# Nanobody design against a DUF4326 domain-containing protein

Target sequence: MCKVYNLKTDNIPPSAVYCGRGSRFGNPFKIGVDGTRKQVIERFKNEILPTLDVSELKGKDLVCFCKPLPCHCDAILEKANTPTLEI

Starting nanobody, numbered sequentially: QVQLQESGGGLVQPGGSLRLSCAASGFTSYDSLDYWVRQAPEKGLEWVSVINDRNGYTYYADSVKGRFTVSRDNAKNTLYLQMNSLKPEDAAQYYCAKFWEDKYGKDEEVRGQGTQVTVSS

Modelled complex:
């Protein structure tokens, strides 16, 4: 099962993709400025994630700066690994 | 208040090298992520590289792996990006940034004004 790793504290698999601050997959919203942790994650999910092409992340482990706390990478992992139905 | 100043940009031929510097002034912490992003005209910001200033762990965008090296000199409070084997697609305004979480859990981020890298034959 694909996982989200913390750059600060974990041994990171060589194939993991950085999705933290600064990357195109990063959460632009800041805790304590743009809302609580929950709020900045929800803003990312609603405002940023729908516009991101995450197909290259399917089956990949991700790296962020925040685990074990909830972060936007949880939503990226879910989107990347959920099948898309085309009509 | 932390402020960042980039330097070291310029004109270089394809295959050439440049070293960018990002000097921090004011209070800083080793418990931060330091990163480089770049922006070519009429494009969005593209992440380039990150270093964790506490443990030195680094990551690179696939487009620069093996060619660019990020590092820090903690005594000088300066972040570096060594760019080798430069390509025309590396031409951009390069910005350094520092991100950290303060003791109250608030996210803090600062970004420099940028330095221009131009690659032309």
């Amino acid at each position: 099962m694909c996982k989200v790793y913390n750059l600060k504290t974990d041994n990171i698999p060589p194939s993991a993709v950085y999705c933290g601050r600064g990357s195109r997959f990063g959460n632009p919203f800041k805790i304590g400025v743009d809302g609580t942790r929950k709020q900045v994650i929800e803003r990312f999910k609603n405002e940023i994630l729908p516009t991101l092409d995450v197909s290259e992340l399917k089956g990949k482990d991700l790296v962020c700066f925040c685990k074990p706390l909830p972060c936007h990478c949880d939503a990226i992992l879910e989107k990347a690994n959920t099948p898309t139905l085309e009509i | 208040q932390v402020q960042l100043q980039e330097s070291g940009g310029g004109l270089v031929q394809p295959g050439g090298s440049l070293r960018l510097s990002c000097a921090a002034s004011g209070f800083t912490s080793y418990d931060s992520l330091d990163y480089w992003v770049r922006q070519a005209p009429e494009k969005g910001l593209e992440w380039v590289s990150v270093i964790n200033d506490r443990n030195g762990y680094t990551y690179y965008a696939d487009s620069v792996k093996g060619r660019f090296t990020v590092s820090r000199d903690n005594a000088k409070n300066t972040l570096y990006l060594q760019m080798n084997s430069l390509k025309p697609e590396d031409a951009a305004q390069y910005y350094c940034a520092k991100f950290w979480e303060d003791k109250y859990g608030k996210d803090e981020e600062v970004r420099g004004q940028g330095t221009q890298v131009t690659v032309s034959s």

All structures and binding outcomes here are computed predictions, not measurements.

## CDR1 and the end of CDR3

Round 1 tries L33W in CDR1, which is inferior by the score to the starting design, so the start remains the incumbent. The binder's Leu33 rests against the target's Leu7 and Phe65. Tryptophan may be too bulky for this hydrophobic spot, but the variant has no reliable modelled placement to confirm that.

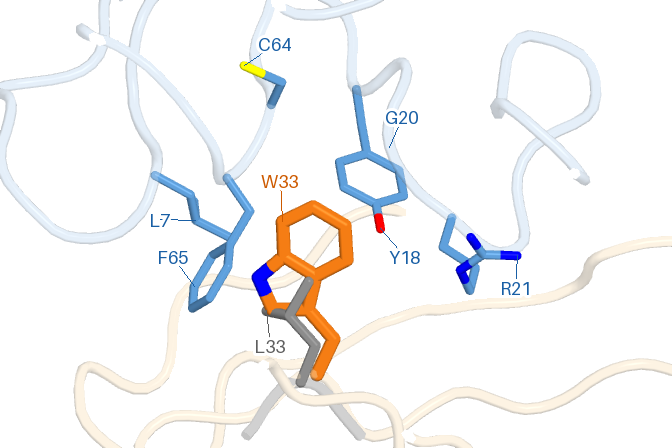
L33W near target Leu7, Tyr18, Arg21 and Phe65, with the old side chain gray, the new one orange and target residues blue. Throughout, dashed lines are the polar contacts of just the one model drawn; only those that persist from model to model count as bonds in the text.

In round 2, the CDR3 mutation E109Q is far inferior by the score and is dropped. Glu109 lies against the target's positively charged Arg21 and Lys30. Glutamine keeps the shape but removes the negative charge, suggesting that charge matters here, although the variant's own contacts are uncertain.

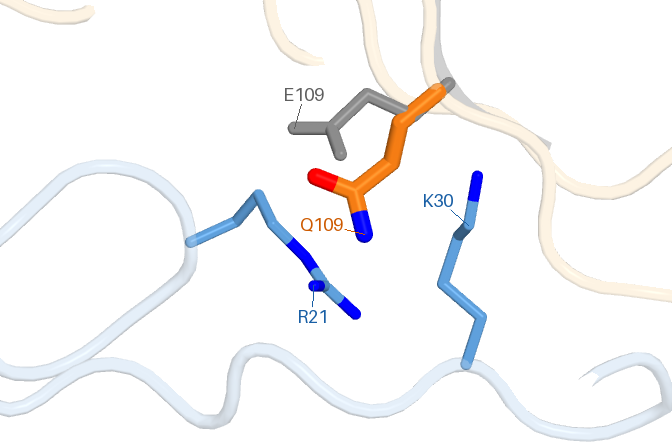
E109Q, overlaid on the earlier design's pose, with target Arg21 and Lys30.

## Aromatic side chains in CDR2 and CDR3

Round 3 makes Y57M in CDR2 and scores about level, leaving the incumbent in place. Tyr57 touches target Leu7 and Ile12, whereas methionine keeps only Ile12. The binder's Val50, Asn52 and Tyr59 gain contacts with target Leu7, Lys8 and the Ala16 backbone, respectively, while its Glu101 loses a salt bridge to target Arg37. These changes may offset one another.

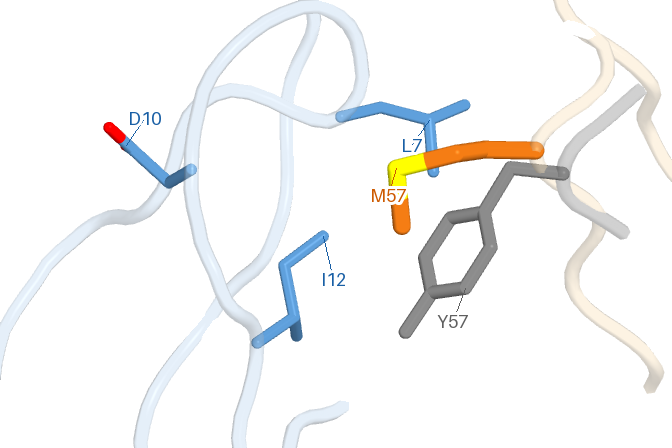
Y57M with target Leu7, Asp10 and Ile12.

F99H, in CDR3, is inferior by the score in round 4 and is not kept. Phe99 sits against target Arg21 and Phe65. The smaller, more polar histidine ring probably suits these neighbours less well, though the prediction does not settle on a bound arrangement.

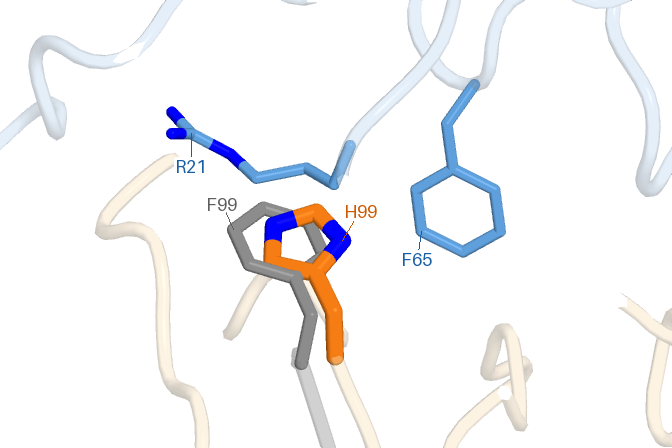
F99H with target Arg21 and Phe65.

Round 5 tests Y57N, which roughly ties with the incumbent and is set aside. Asparagine exchanges the ring's contacts with target Leu7 and Ile12 for a hydrogen bond to the Leu7 backbone, and binder Val50 also reaches Leu7. The trade appears to be even.

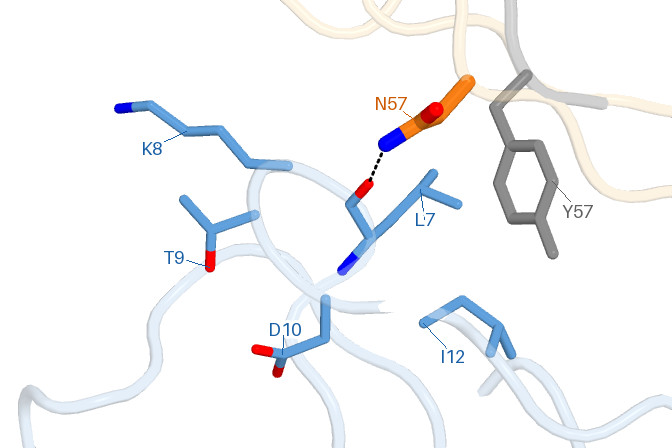
Y57N beside target Leu7, Lys8, Thr9, Asp10 and Ile12.

## Along the CDR3 loop

With G105M in round 6, the score is essentially unchanged and glycine stays. Both residues only graze target Ile31, so the added side chain appears to find little to hold.

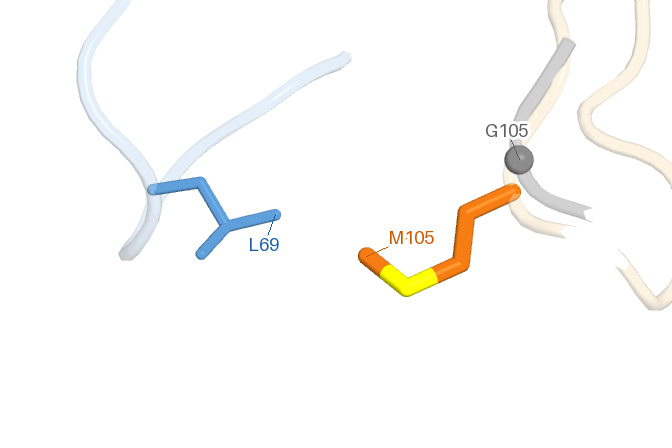
G105M with target Leu69.

Round 7 brings E109L, far inferior by the score and discarded. Leucine puts a hydrocarbon where glutamate meets target Arg21 and Lys30, and no dependable complex emerges. Since polar and nonpolar neutral replacements both fare badly, the missing charge is the likeliest cause.

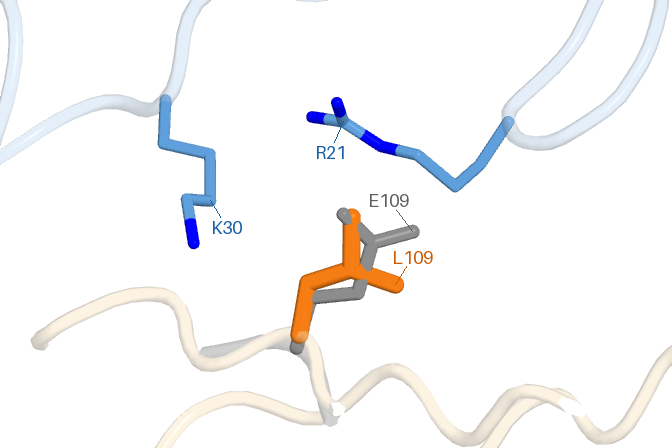
E109L, superimposed on the earlier design's pose, with target Arg21 and Lys30.

## CDR2 position 59

In round 8, Y59W scores on a par with the incumbent and is not adopted. Tyr59 contacts target Leu7, Ile12, Tyr18 and Val63. Tryptophan gives up Tyr18 and reaches Pro14 and Ala16, while binder Glu109 loses its packing against target Arg21. The larger ring shifts the contacts without evident benefit.

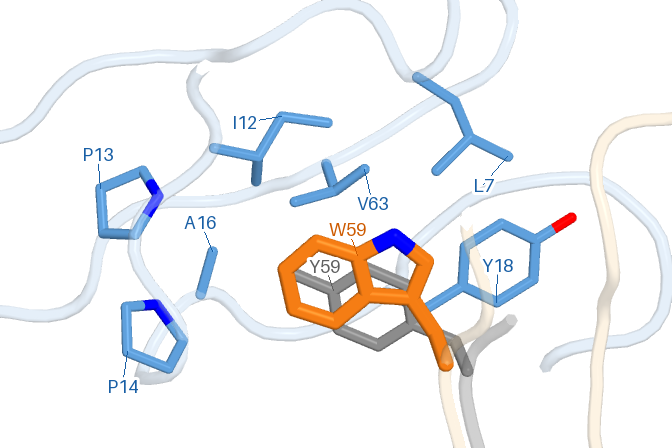
Y59W among target Leu7, Ile12, Pro14, Ala16, Tyr18 and Val63.

In round 9, Y59M is superior by the score and becomes the incumbent. Methionine retains target Leu7, Tyr18 and Val63 but lets go of Ile12. In CDR3, Lys106 picks up target Val33, Glu109 moves from packing against target Arg21 to a salt bridge with it, and Glu101 loses its bridge to target Arg37. A flexible hydrophobic chain may fit this patch better than either ring, though the gain could also come from the CDR3 adjustments.

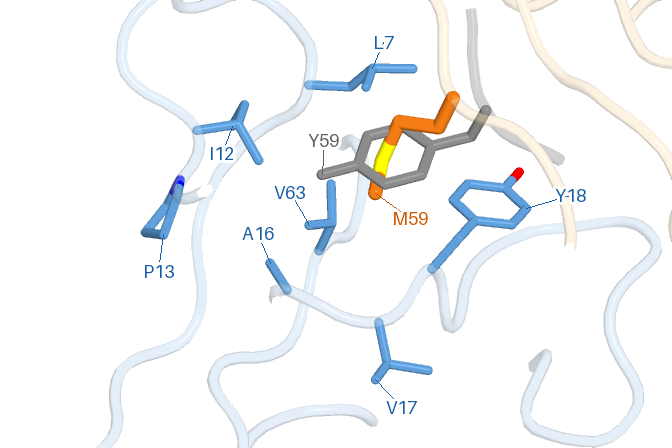
Y59M among target Leu7, Ile12, Tyr18 and Val63.

## CDR3 and the target loop around Ile31

Round 10 adds D107L, and the result is far inferior by the score to the Y59M incumbent, which stays. Asp107 forms a salt bridge with target Arg21, lies against Lys30 and Ile31, and hydrogen-bonds to the Ile31 backbone through both its main chain and its side chain. Leucine cannot supply the charge or the side-chain hydrogen bond, which plausibly explains why the variant cannot be placed with confidence.

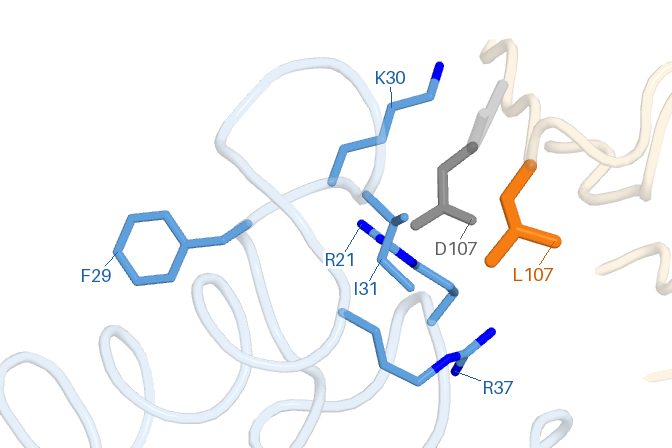
D107L with target Arg21, Phe29, Lys30, Ile31 and Arg37.

K106R makes little difference to the score in round 11, so lysine remains. Lys106 touches target Gly32 and Val33, while arginine preserves the charge and touches only Gly32. The Val33 contact therefore seems to matter little by itself.

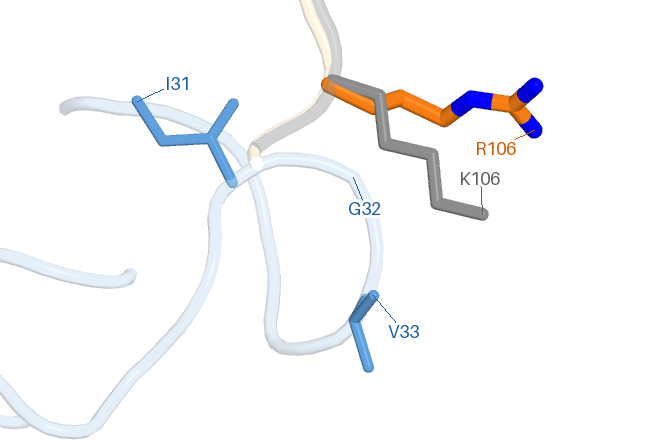
K106R with target Ile31, Gly32 and Val33.

## CDR2 and the target loop around Leu7

Round 12 tries Y57L, which is comparable by the score and is not carried forward. Leucine keeps the contact with target Leu7 and loses Ile12. As with methionine earlier, the ring seems dispensable, but another hydrophobic side chain offers no advantage.

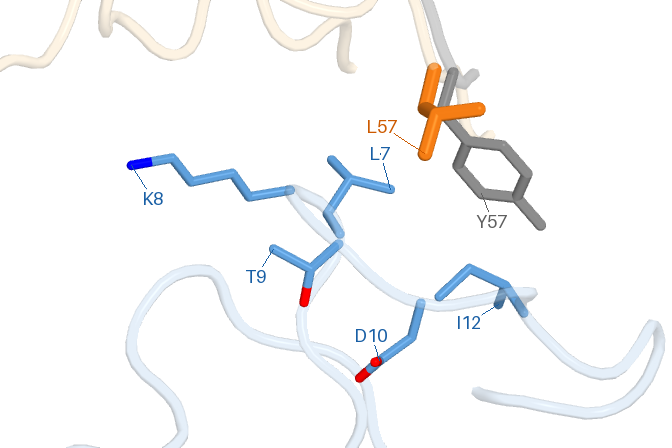
Y57L beside target Leu7, Asp10 and Ile12.

Round 13 tries Y57N again, and it is superior by the score, making Y57N/Y59M the incumbent. Asn57 stays against target Leu7 and hydrogen-bonds to the backbones of Leu7 and Asp10. It leaves target Ile12, which binder Met59 now covers. The same mutation is neutral in round 5, where the only sequence difference is Tyr59, so its benefit depends on position 59. Methionine may take over the hydrophobic packing while asparagine engages the loop's backbone.

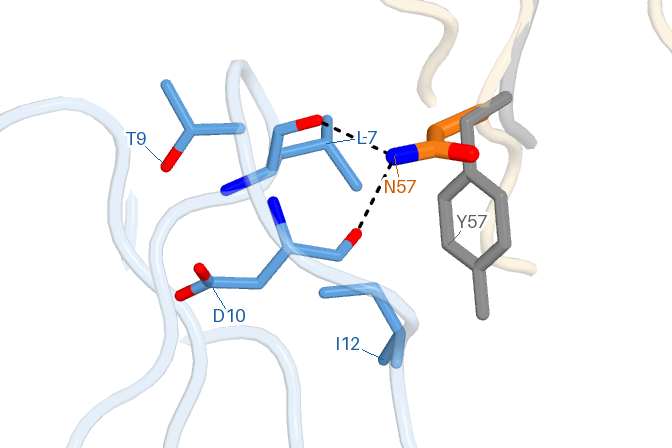
Y57N beside target Leu7, Thr9, Asp10 and Ile12.

## Polar and charged positions in CDR2 and CDR3

The CDR3 charge reversal K103E leaves the score about where it is in round 14, and the incumbent stands. Neither lysine nor glutamate makes a lasting contact with the target, which fits the lack of effect.

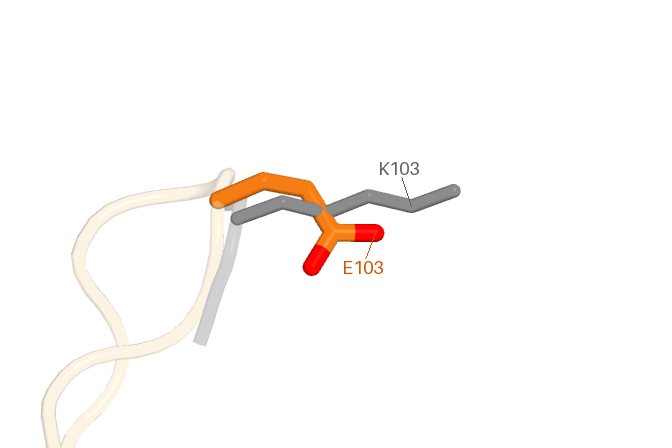
K103E, with no target residue near enough to draw.

By the score, N52S in CDR2 is superior in round 15, and it joins the incumbent. Serine touches target Leu7 and Lys8 just as asparagine does, so its own contacts do not explain the gain. The binder's Arg54 and Asn55 now rest against Lys8, suggesting that a smaller residue lets the loop settle closer.

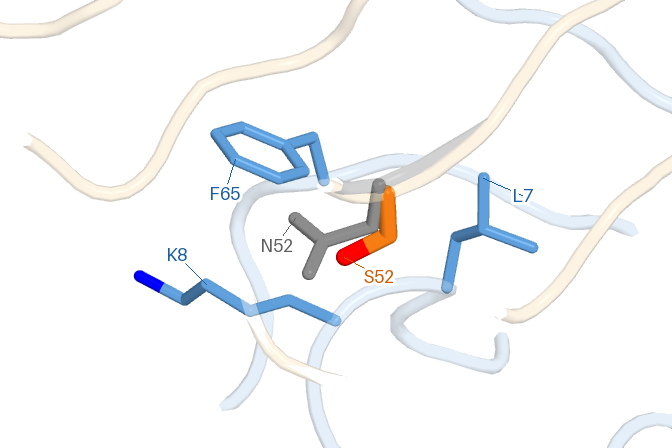
N52S with target Leu7, Lys8 and Phe65.

Round 16 repeats K106R on this new background, scores about the same and is not retained. Arginine again keeps target Gly32 and loses Val33, with no apparent consequence.

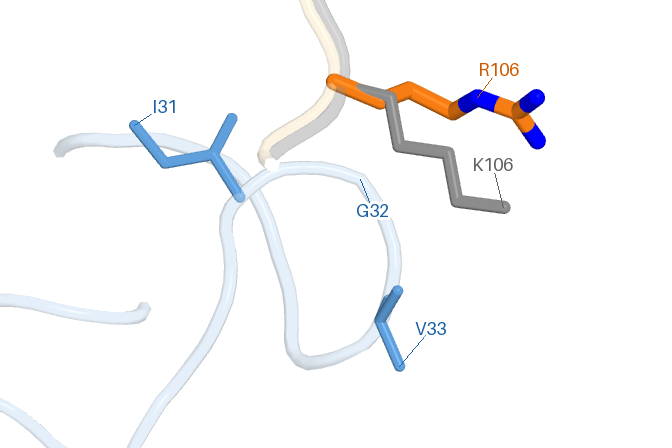
K106R beside target Ile31, Gly32 and Val33.

## The whole interface

The best design is N52S/Y57N/Y59M, with every mutation in CDR2. It is far superior to the start by the score, and its interface is predicted with moderate confidence.

Final sequence: QVQLQESGGGLVQPGGSLRLSCAASGFTSYDSLDYWVRQAPEKGLEWVSVISDRNGNTMYADSVKGRFTVSRDNAKNTLYLQMNSLKPEDAAQYYCAKFWEDKYGKDEEVRGQGTQVTVSS

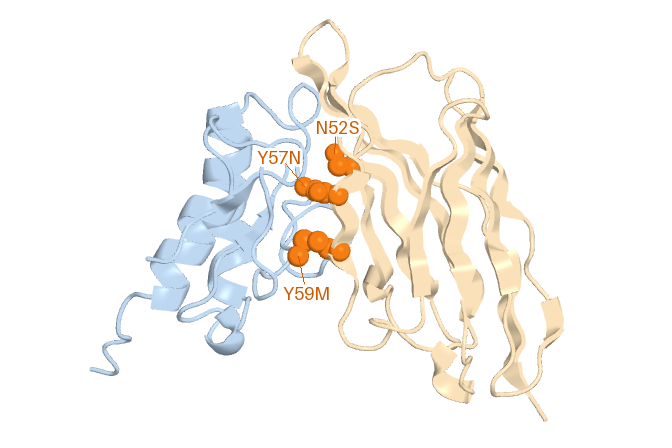
The final complex, with the target pale blue, the binder pale orange and the N52S/Y57N/Y59M side chains as orange spheres.

## What the target wants from a binder

The predictions favor acidic side chains at binder positions 107 and 109. In the final model both form salt bridges with target Arg21, while Glu109 also pairs with Lys30 and Asp107 holds the Ile31 backbone. Beside target Phe65, they favor keeping the binder's hydrophobic Leu33 and Phe99.

In CDR2, the favored combination is a flexible, hydrophobic Met59 against target Leu7, Ile12, Val17, Tyr18 and Val63, a polar Asn57 bonding to the target backbone, and a small Ser52. Asn57 helps only alongside Met59, and Ser52 is tested only with both present. The binder's Asp31 and Asn55 also engage target Lys8, and its Tyr35, Trp47 and Val50 cover the surface around target Tyr18 and Gly22, but their importance is untested.

The predictions argue most strongly against neutral replacements at 107 or 109, and also against tryptophan at 33 and histidine at 99. They show little to gain from tryptophan at 59, methionine or leucine at 57, or the mutations tried at 103, 105 and 106.